The target was a transglutaminase-like enzyme from Eggerthellaceae, possibly a single domain of the full protein. The site combined an arginine-rich helix with a neighbouring proline-rich loop.

Target sequence: MDIDFAKKKERRVFNNVKLLIRTYGPENARRIRLRVLEFNTARFLADIPETPPPRRHKLTNRKEEYAVDVKHPFRLVFTPDPASPKSADGAYDISEVTGIIILRVEDYHGN

The starting design was an 87-residue minibinder: MSKKDKEFIKYSKEDLAKNNKFIAKILKIMEKEAKKSPNGEYSDEFELKLEYLIELAKWNYPHLSKEEIAELAKKGKSLKKLKKKKQ

Predicted structure:
Amino acid sequence: MDIDFAKKKERRVFNNVKLLIRTYGPENARRIRLRVLEFNTARFLADIPETPPPRRHKLTNRKEEYAVDVKHPFRLVFTPDPASPKSADGAYDISEVTGIIILRVEDYHGN
Amino acid sequence: MSKKDKEFIKYSKEDLAKNNKFIAKILKIMEKEAKKSPNGEYSDEFELKLEYLIELAKWNYPHLSKEEIAELAKKGKSLKKLKKKKQ
């Protein structure tokens, strides 16, 4: 899939392994790199497994935000590319989503 | 693996089929990289893919060890050989 970033800081950090490790620690950095590998390998958002390790899921308290696991209790939050196809009910059809925007890394409490 | 692995065995055949498609894509990429590295020197990116494959494959092939999955991936083995090992 095509991967973009909401913030220039996150784009810079994700593209530099040393910065990624310094920002999130070695274990989180490793997990983040695995999730990015999954995003690059998958054609559609629906291809990302809902099983561990990624455990892709939609966030219930945010509009069109999805998460995948990194090191507990942290998660990588992203949204479908706004240009992505939508279903008849106006929600994104994740079987047709080919691009995402990485928003943030947060703990599961939203911090 | 622990009792937690047994809990996840309850995923549907559809979930397992999706995982197999993803595993097959990763194995193809790793096979091509392994052929380019005849002396067994693997990149950090290859080792990352191997770790991912081990984590994902335990849902589909719970009886395979980490070492067995790693050996199959480094030798460029196909998904068909992973299925045979499961049986």

Every structure and binding outcome described here was computed, and none was measured.

The binder's third helix lay along the target helix. Its acidic Asp44, Glu51 and Glu55 faced the target's Arg30, Arg31, Arg33 and Arg35, while its Leu48, Lys49 and Tyr52 covered the patch around target Leu34 and Leu37. The binder's second helix met the region around target Thr41, and its Tyr11 and Trp59 reached the target loop at Pro52. Each mutant of the binder was compared with the incumbent, the best design up to that point.

The first mutant combined Tyr11 to Phe with Trp59 to Tyr. Tyr11 had rested against target Thr51 and Pro52, while Trp59 lay on that proline and hydrogen-bonded to its backbone. Predicted binding was essentially unchanged. Phe11 kept the same partners, and Tyr59 touched target Pro52 and Pro53 without the hydrogen bond. Aromatic rings stack well on prolines, which may explain the tolerance. The starting design remained the incumbent.

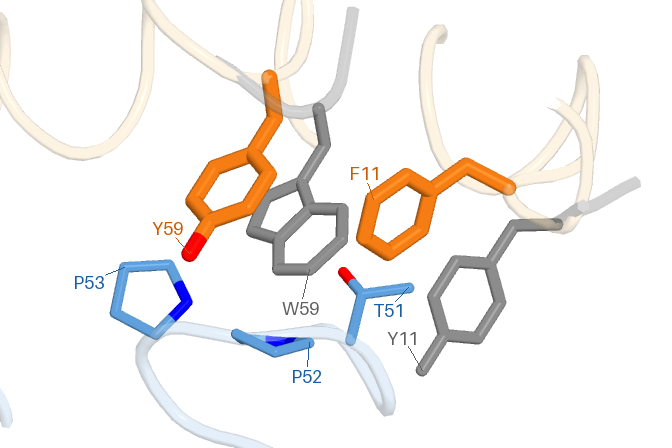
Tyr11 to Phe and Trp59 to Tyr beside target Thr51, Pro52 and Pro53, with old side chains gray, new ones orange and target residues blue. Dashes in these pictures mark polar contacts in a single prediction; the discussion ignores those that don't recur across predictions.

Glu55 to Ala shortened a residue that formed salt bridges with target Arg31 and Arg35 and leaned on target Pro53. The mutant ranked about the same and was not kept. Ala55 still reached the proline, and binder Trp59 gained contact with target Thr51. Exposed salt bridges often contribute little because water competes for both charges, as may have happened here.

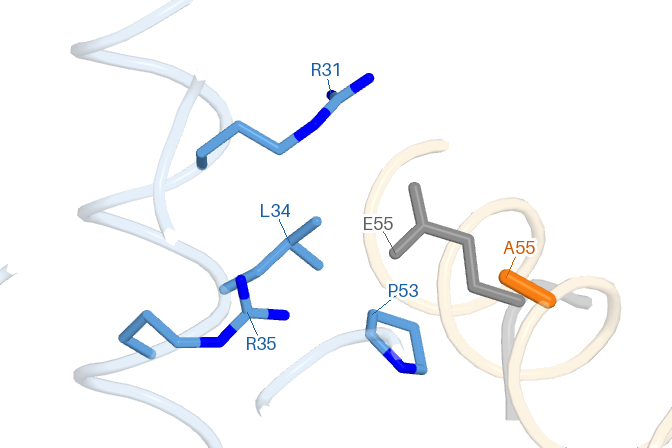
Glu55 to Ala, with target Arg31, Leu34, Arg35 and Pro53.

Next came Phe8 to Tyr in the first helix and Glu47 to Tyr in the third. The old residues only grazed target Pro52 and Arg30, respectively. The pair was predicted to be tolerated, without benefit. Neither tyrosine held a lasting contact with the target, suggesting that both positions were peripheral.

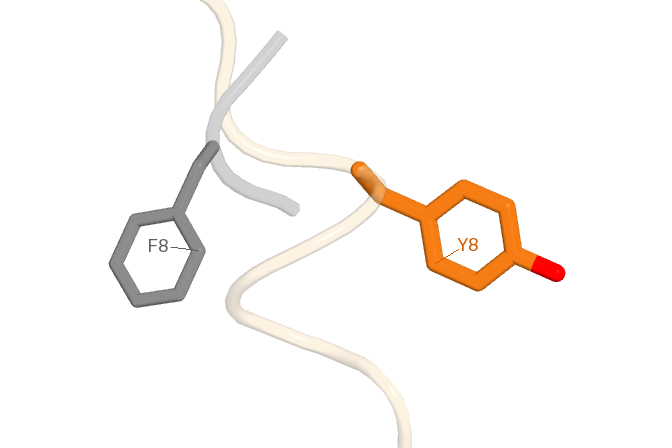
Phe8 to Tyr, with the old binder laid onto the new pose and no target residue close enough to draw.

Phe8 to Tyr was then tried alone, adding a hydroxyl to the ring that skimmed target Pro52. Again the ranking hardly moved. Tyr8 found no steady partner on the target, consistent with a position outside the core of the interface.

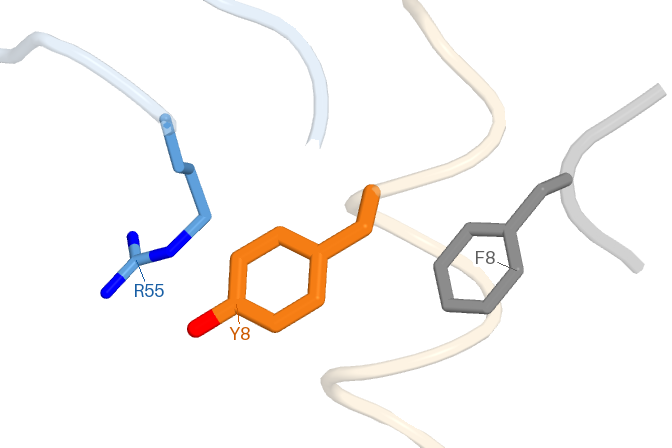
Phe8 to Tyr near target Arg55, with the old binder laid onto the new pose.

Glu45 to Lys reversed a third-helix charge that lightly brushed target Arg33. Predicted binding stayed level. Lys45 made no regular target contact, binder Glu55 left target Pro53, and binder Asp15 no longer sat near the like charge of target Glu50. Position 45 was probably too marginal for its charge to matter.

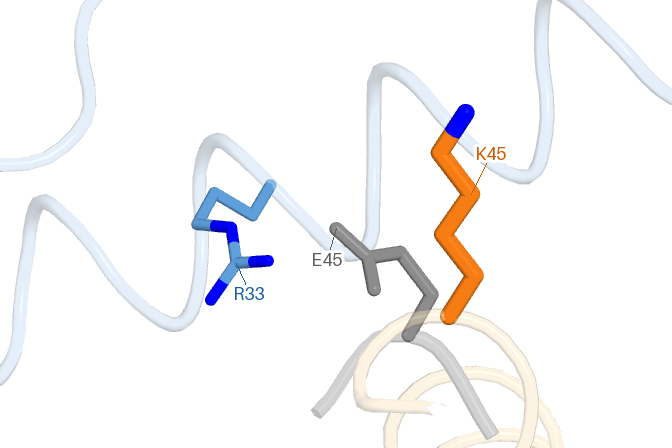
Glu45 to Lys beside target Arg33.

The following mutant paired Tyr11 to Met with Phe22 to Tyr. Tyr11 had covered target Thr51 and Pro52, and Phe22, in the second helix, sat against target Glu38, Thr41 and Ala42. This design was predicted to bind worse, and it could not be placed reliably on the target. Losing the ring at position 11 or enlarging the one at 22 could each have been responsible.

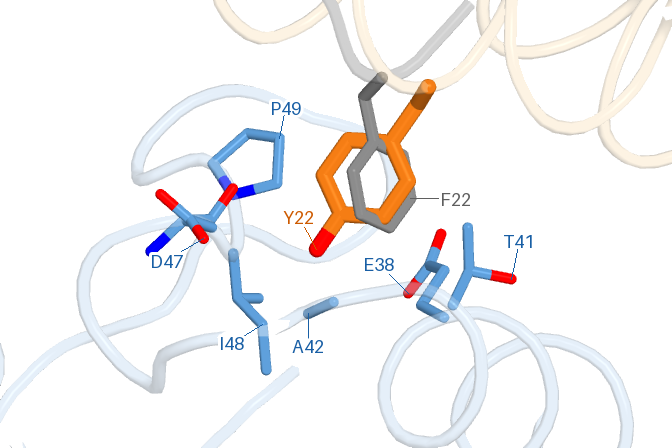
Phe22 to Tyr among target Glu38, Thr41, Ala42 and Pro49.

Phe8 to Met was introduced with Lys49 to Asp. Phe8 lay at the fringe of target Pro52, whereas Lys49 pressed against target Leu37. Predicted binding was greatly reduced, and the binding geometry became uncertain. Lysine has a long hydrocarbon stem that can cover a leucine, which short, charged aspartate does poorly. That made position 49 the likelier cause, although the mutations were not separated.

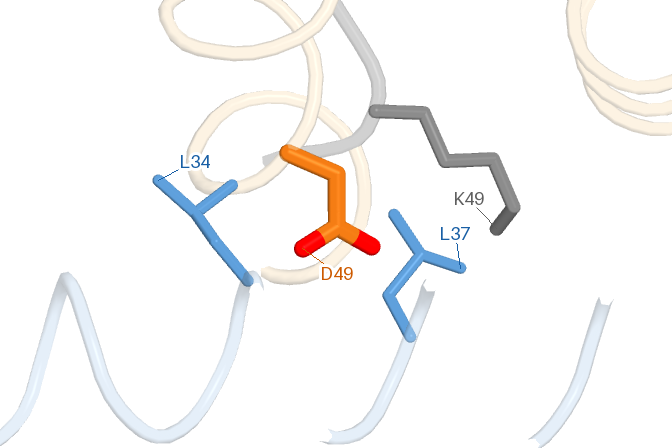
Lys49 to Asp near target Leu34 and Leu37, with the mutant laid onto the earlier design's pose.

Glu51 to Tyr and Glu55 to Arg together replaced acids that had formed salt bridges with the target, the former with Arg30 and the latter with Arg31 and Arg35. The mutant ranked worse and gave no dependable model of the complex. Since alanine had been tolerated at 55, plausible causes were the lost acid at 51, the new positive charge among target arginines, or both.

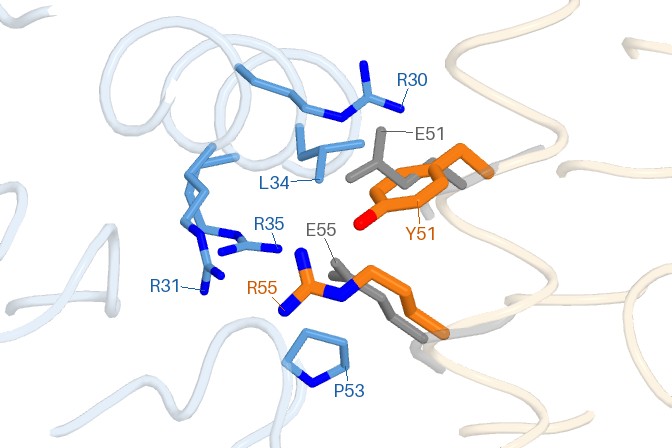
Glu51 to Tyr and Glu55 to Arg, with target Arg30, Arg31, Leu34, Arg35 and Pro53.

Glu51 to Lys changed only the residue that lay against target Arg30 and paired with its charge. The mutation was predicted to diminish binding. Its contacts could not be read with confidence, but an attraction to the arginine had presumably become a repulsion.

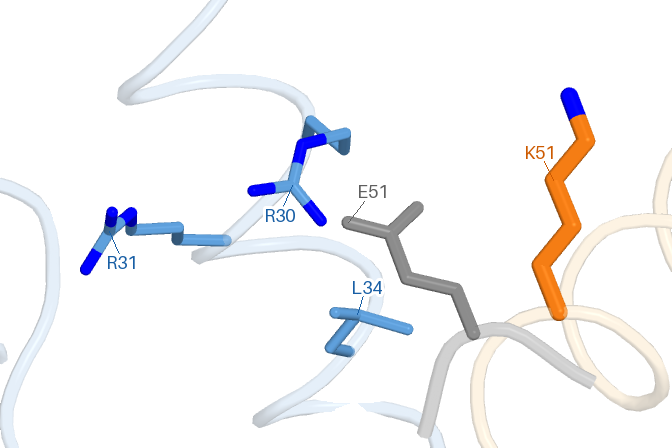
Glu51 to Lys beside target Arg30, Arg31 and Leu34.

Another mutant joined Asp44 to His with Glu51 to Arg. Both acids had paired with target Arg30, and Asp44 also with target Arg33. It ranked far worse, with no well-defined placement. The mutations probably dismantled the charge match at this end of the site, though the share due to Asp44 was not isolated.

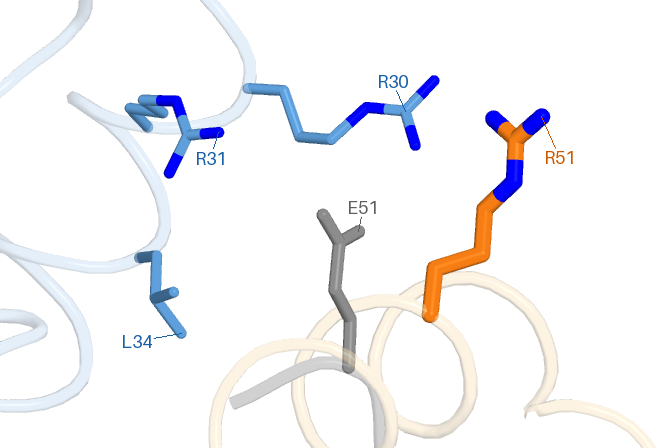
Glu51 to Arg beside target Arg30, Arg31 and Leu34.

In the second helix, Asn19 to Arg replaced a side chain that hydrogen-bonded to target Thr51. This was predicted to be damaging, and the modelled arrangement was unreliable. A long, charged arginine may not have fitted where the compact amide approached the target loop.

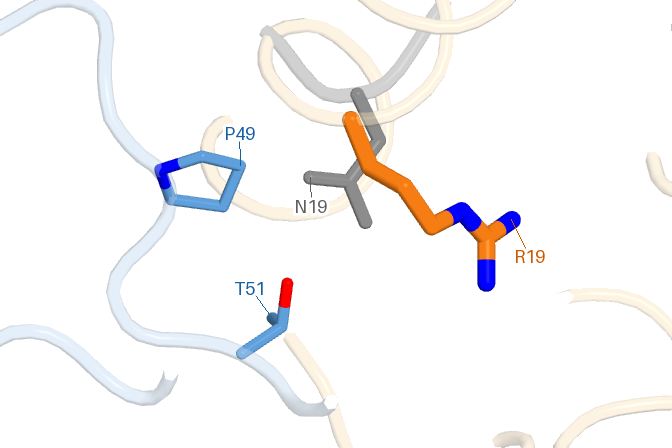
Asn19 to Arg, with target Pro49 and Thr51.

Phe22 to Leu exchanged the ring lying on target Glu38, Thr41 and Ala42 for a smaller, branched hydrocarbon. It was predicted to boost binding greatly, and the mutant became the incumbent. Leu22 kept target Thr41 and Ala42 and traded Glu38 for Pro49. Elsewhere in the binder, Tyr11 gained a hydrogen bond to the backbone of target Pro52, Asp15 was no longer close to target Glu50, and Ile26 eased away from target Thr41. Leucine probably fitted the junction of helix and loop better, letting its neighbours settle.

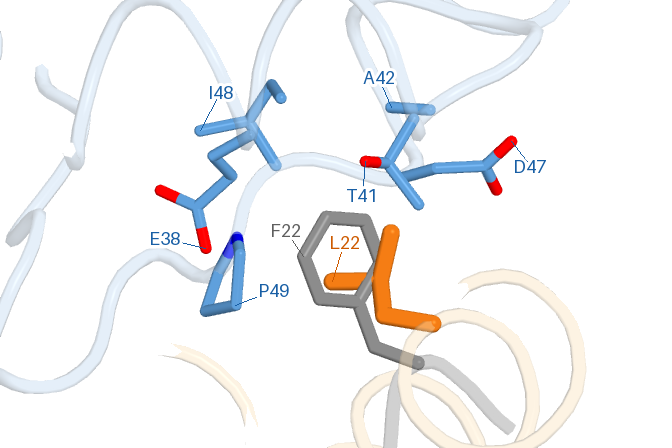
Phe22 to Leu among target Glu38, Thr41, Ala42 and Pro49.

With Leu22 carried forward, Lys49 to Val altered the side chain covering target Leu37. Predicted binding fell sharply, and no trustworthy complex emerged. Hydrophobicity alone was apparently insufficient: valine lacks lysine's reach, and its branching near the backbone suits helices poorly.

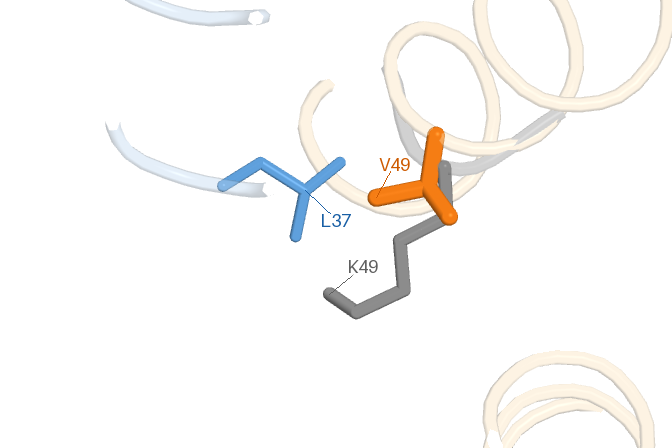
Lys49 to Val near target Leu37, with the mutant laid onto the earlier design's pose.

Asp15 to Glu was combined with Leu64 to Ile. In the incumbent, Asp15 of the second helix touched target Thr51, while Leu64 sat in a loop without stable target contact. Predicted binding improved, and both mutations passed into the new incumbent. The contacts did not explain the gain. Glu15 lay near the like charge of target Glu50, Ile64 stayed off the interface, and binder Tyr11 lost its hydrogen bond to target Pro52.

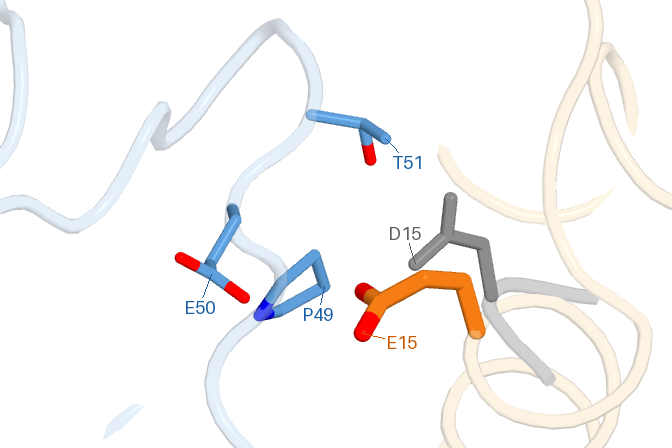
Asp15 to Glu beside target Pro49, Glu50 and Thr51.

Asn19 to Arg was tried again on this background, where the asparagine made only glancing contact with target Pro49. The mutant was predicted to bind far worse, and its position on the target was unresolved. With no hydrogen bond to lose this time, arginine's bulk or charge seemed the better explanation for both results.

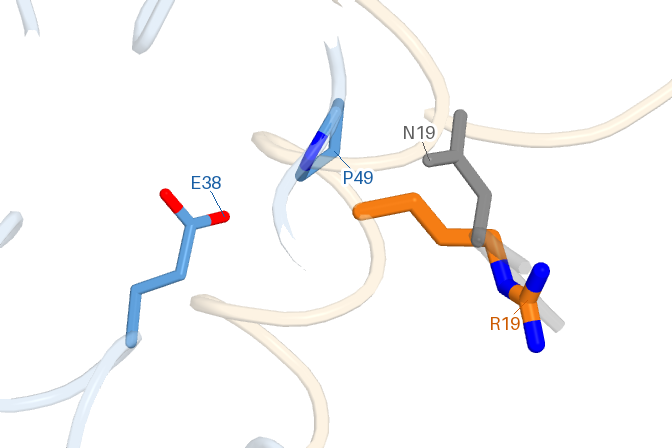
Asn19 to Arg near target Glu38 and Pro49, with the mutant laid onto the earlier design's pose.

Tyr11 to Phe then came with Ile26 to Ala. Tyr11 rested on target Thr51, and Ile26, in the second helix, just reached target Leu37 and Thr41. The pair was predicted to be severely damaging and left the contacts uncertain. Phe11 had been tolerated in an earlier pairing, so suspicion fell on the lost bulk at 26, but the changed background prevented a firm assignment.

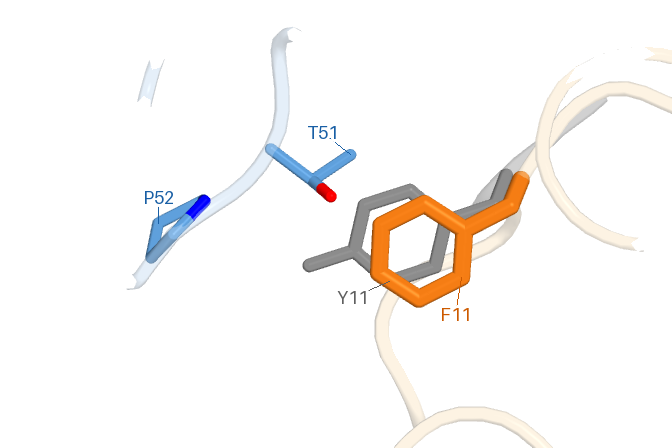
Tyr11 to Phe near target Thr51 and Pro52, with the mutant laid onto the earlier design's pose.

Lys49 to Ala and Trp59 to Tyr changed the residue covering target Leu37 and the one that lay on target Pro52 and bonded to its backbone. The result ranked far worse. Ala49 scarcely reached the leucine, and Tyr59 touched target Thr51 and Pro52 without the hydrogen bond. Lost reach at 49 would fit the aspartate and valine results too, though Tyr59 may have contributed.

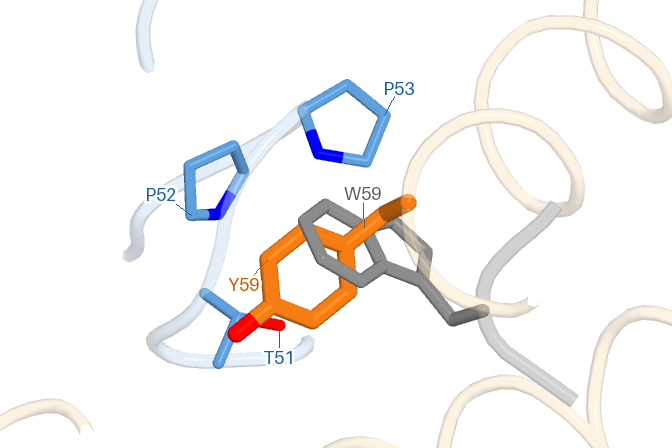
Trp59 to Tyr beside target Thr51, Pro52 and Pro53.

Asn19 to Arg was also paired with Trp59 to Tyr, altering a faint contact with target Pro49 and the hold on target Pro52. Predicted binding was much reduced, with no convincing placement of the binder. Arg19 alone had done similar harm to this incumbent, so the result said little about Tyr59.

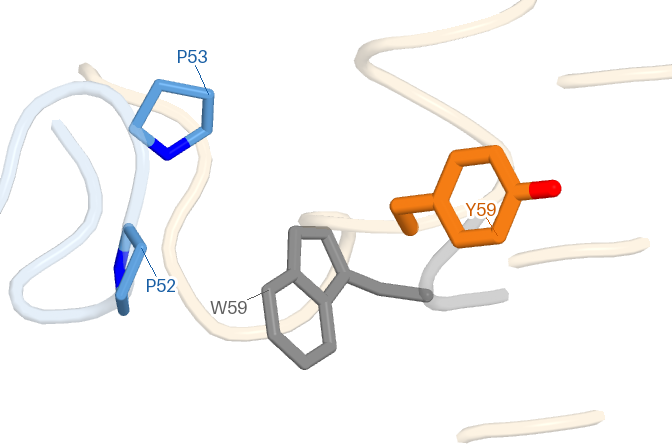
Trp59 to Tyr near target Pro52 and Pro53, with the mutant laid onto the earlier design's pose.

Ala57 to Leu enlarged a third-helix residue that had no consistent target contact. The mutant ranked worse. Leu57 did not engage the target either, but binder Tyr11 left target Thr51 and binder Trp59 lost its hydrogen bond to target Pro52, while binder Lys18 gained contact with target Asp47. The added bulk may have shifted the binder's own packing and so disturbed the interface indirectly.

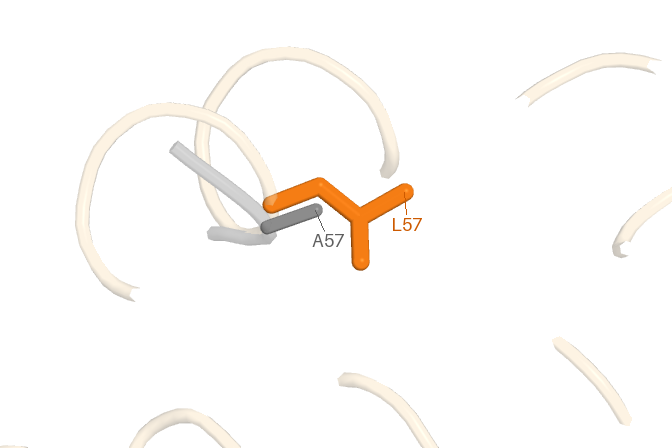
Ala57 to Leu, with no target residue close enough to draw.

The best design overall carried Asp15 to Glu, Phe22 to Leu and Leu64 to Ile. It ranked far better than the start, and its interface was predicted with confidence.

Final sequence: MSKKDKEFIKYSKEELAKNNKLIAKILKIMEKEAKKSPNGEYSDEFELKLEYLIELAKWNYPHISKEEIAELAKKGKSLKKLKKKKQ

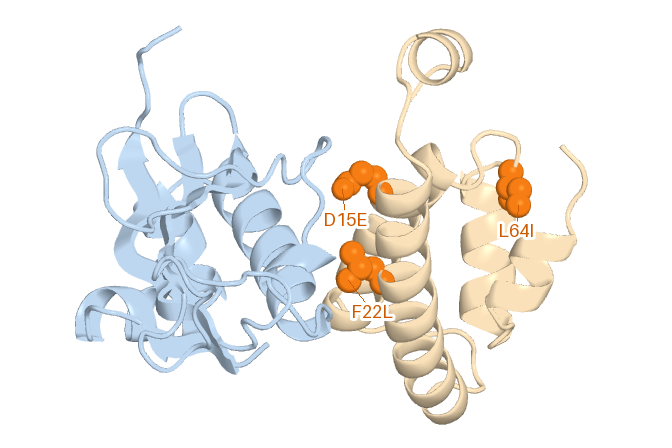
The whole final complex, with the target pale blue, the binder pale orange and side chains that differ from the start as orange spheres.

Along the target helix, the predictions favored acids facing the arginines and hydrocarbon covering the leucines. Binder Glu51, paired with target Arg30, had the clearest support among the acids. Binder Asp44 bridged target Arg30 and Arg33 but was never changed alone, and binder Glu55 could become alanine in the starting design. Position 49 appeared to need a long side chain, such as lysine, to reach target Leu37. The binder's Leu48 and Tyr52 covered the same patch, with the tyrosine hydrogen-bonding to target Glu38, although neither was varied.

Toward the target loop, the predictions most clearly favored leucine over phenylalanine at binder position 22, against target Thr41, Ala42 and Pro49. The best design kept aromatic residues at 11 and 59 against target Thr51 and Pro52, and its Lys18 and Lys25 hydrogen-bonded to the target backbone. Its Glu15 and Ile64 were favored as a pair, with neither tested alone. The changes to avoid in the binder, according to the predictions, were a positive charge at 51, a short residue at 49, arginine at 19, leucine at 57 and, less certainly, alanine at 26.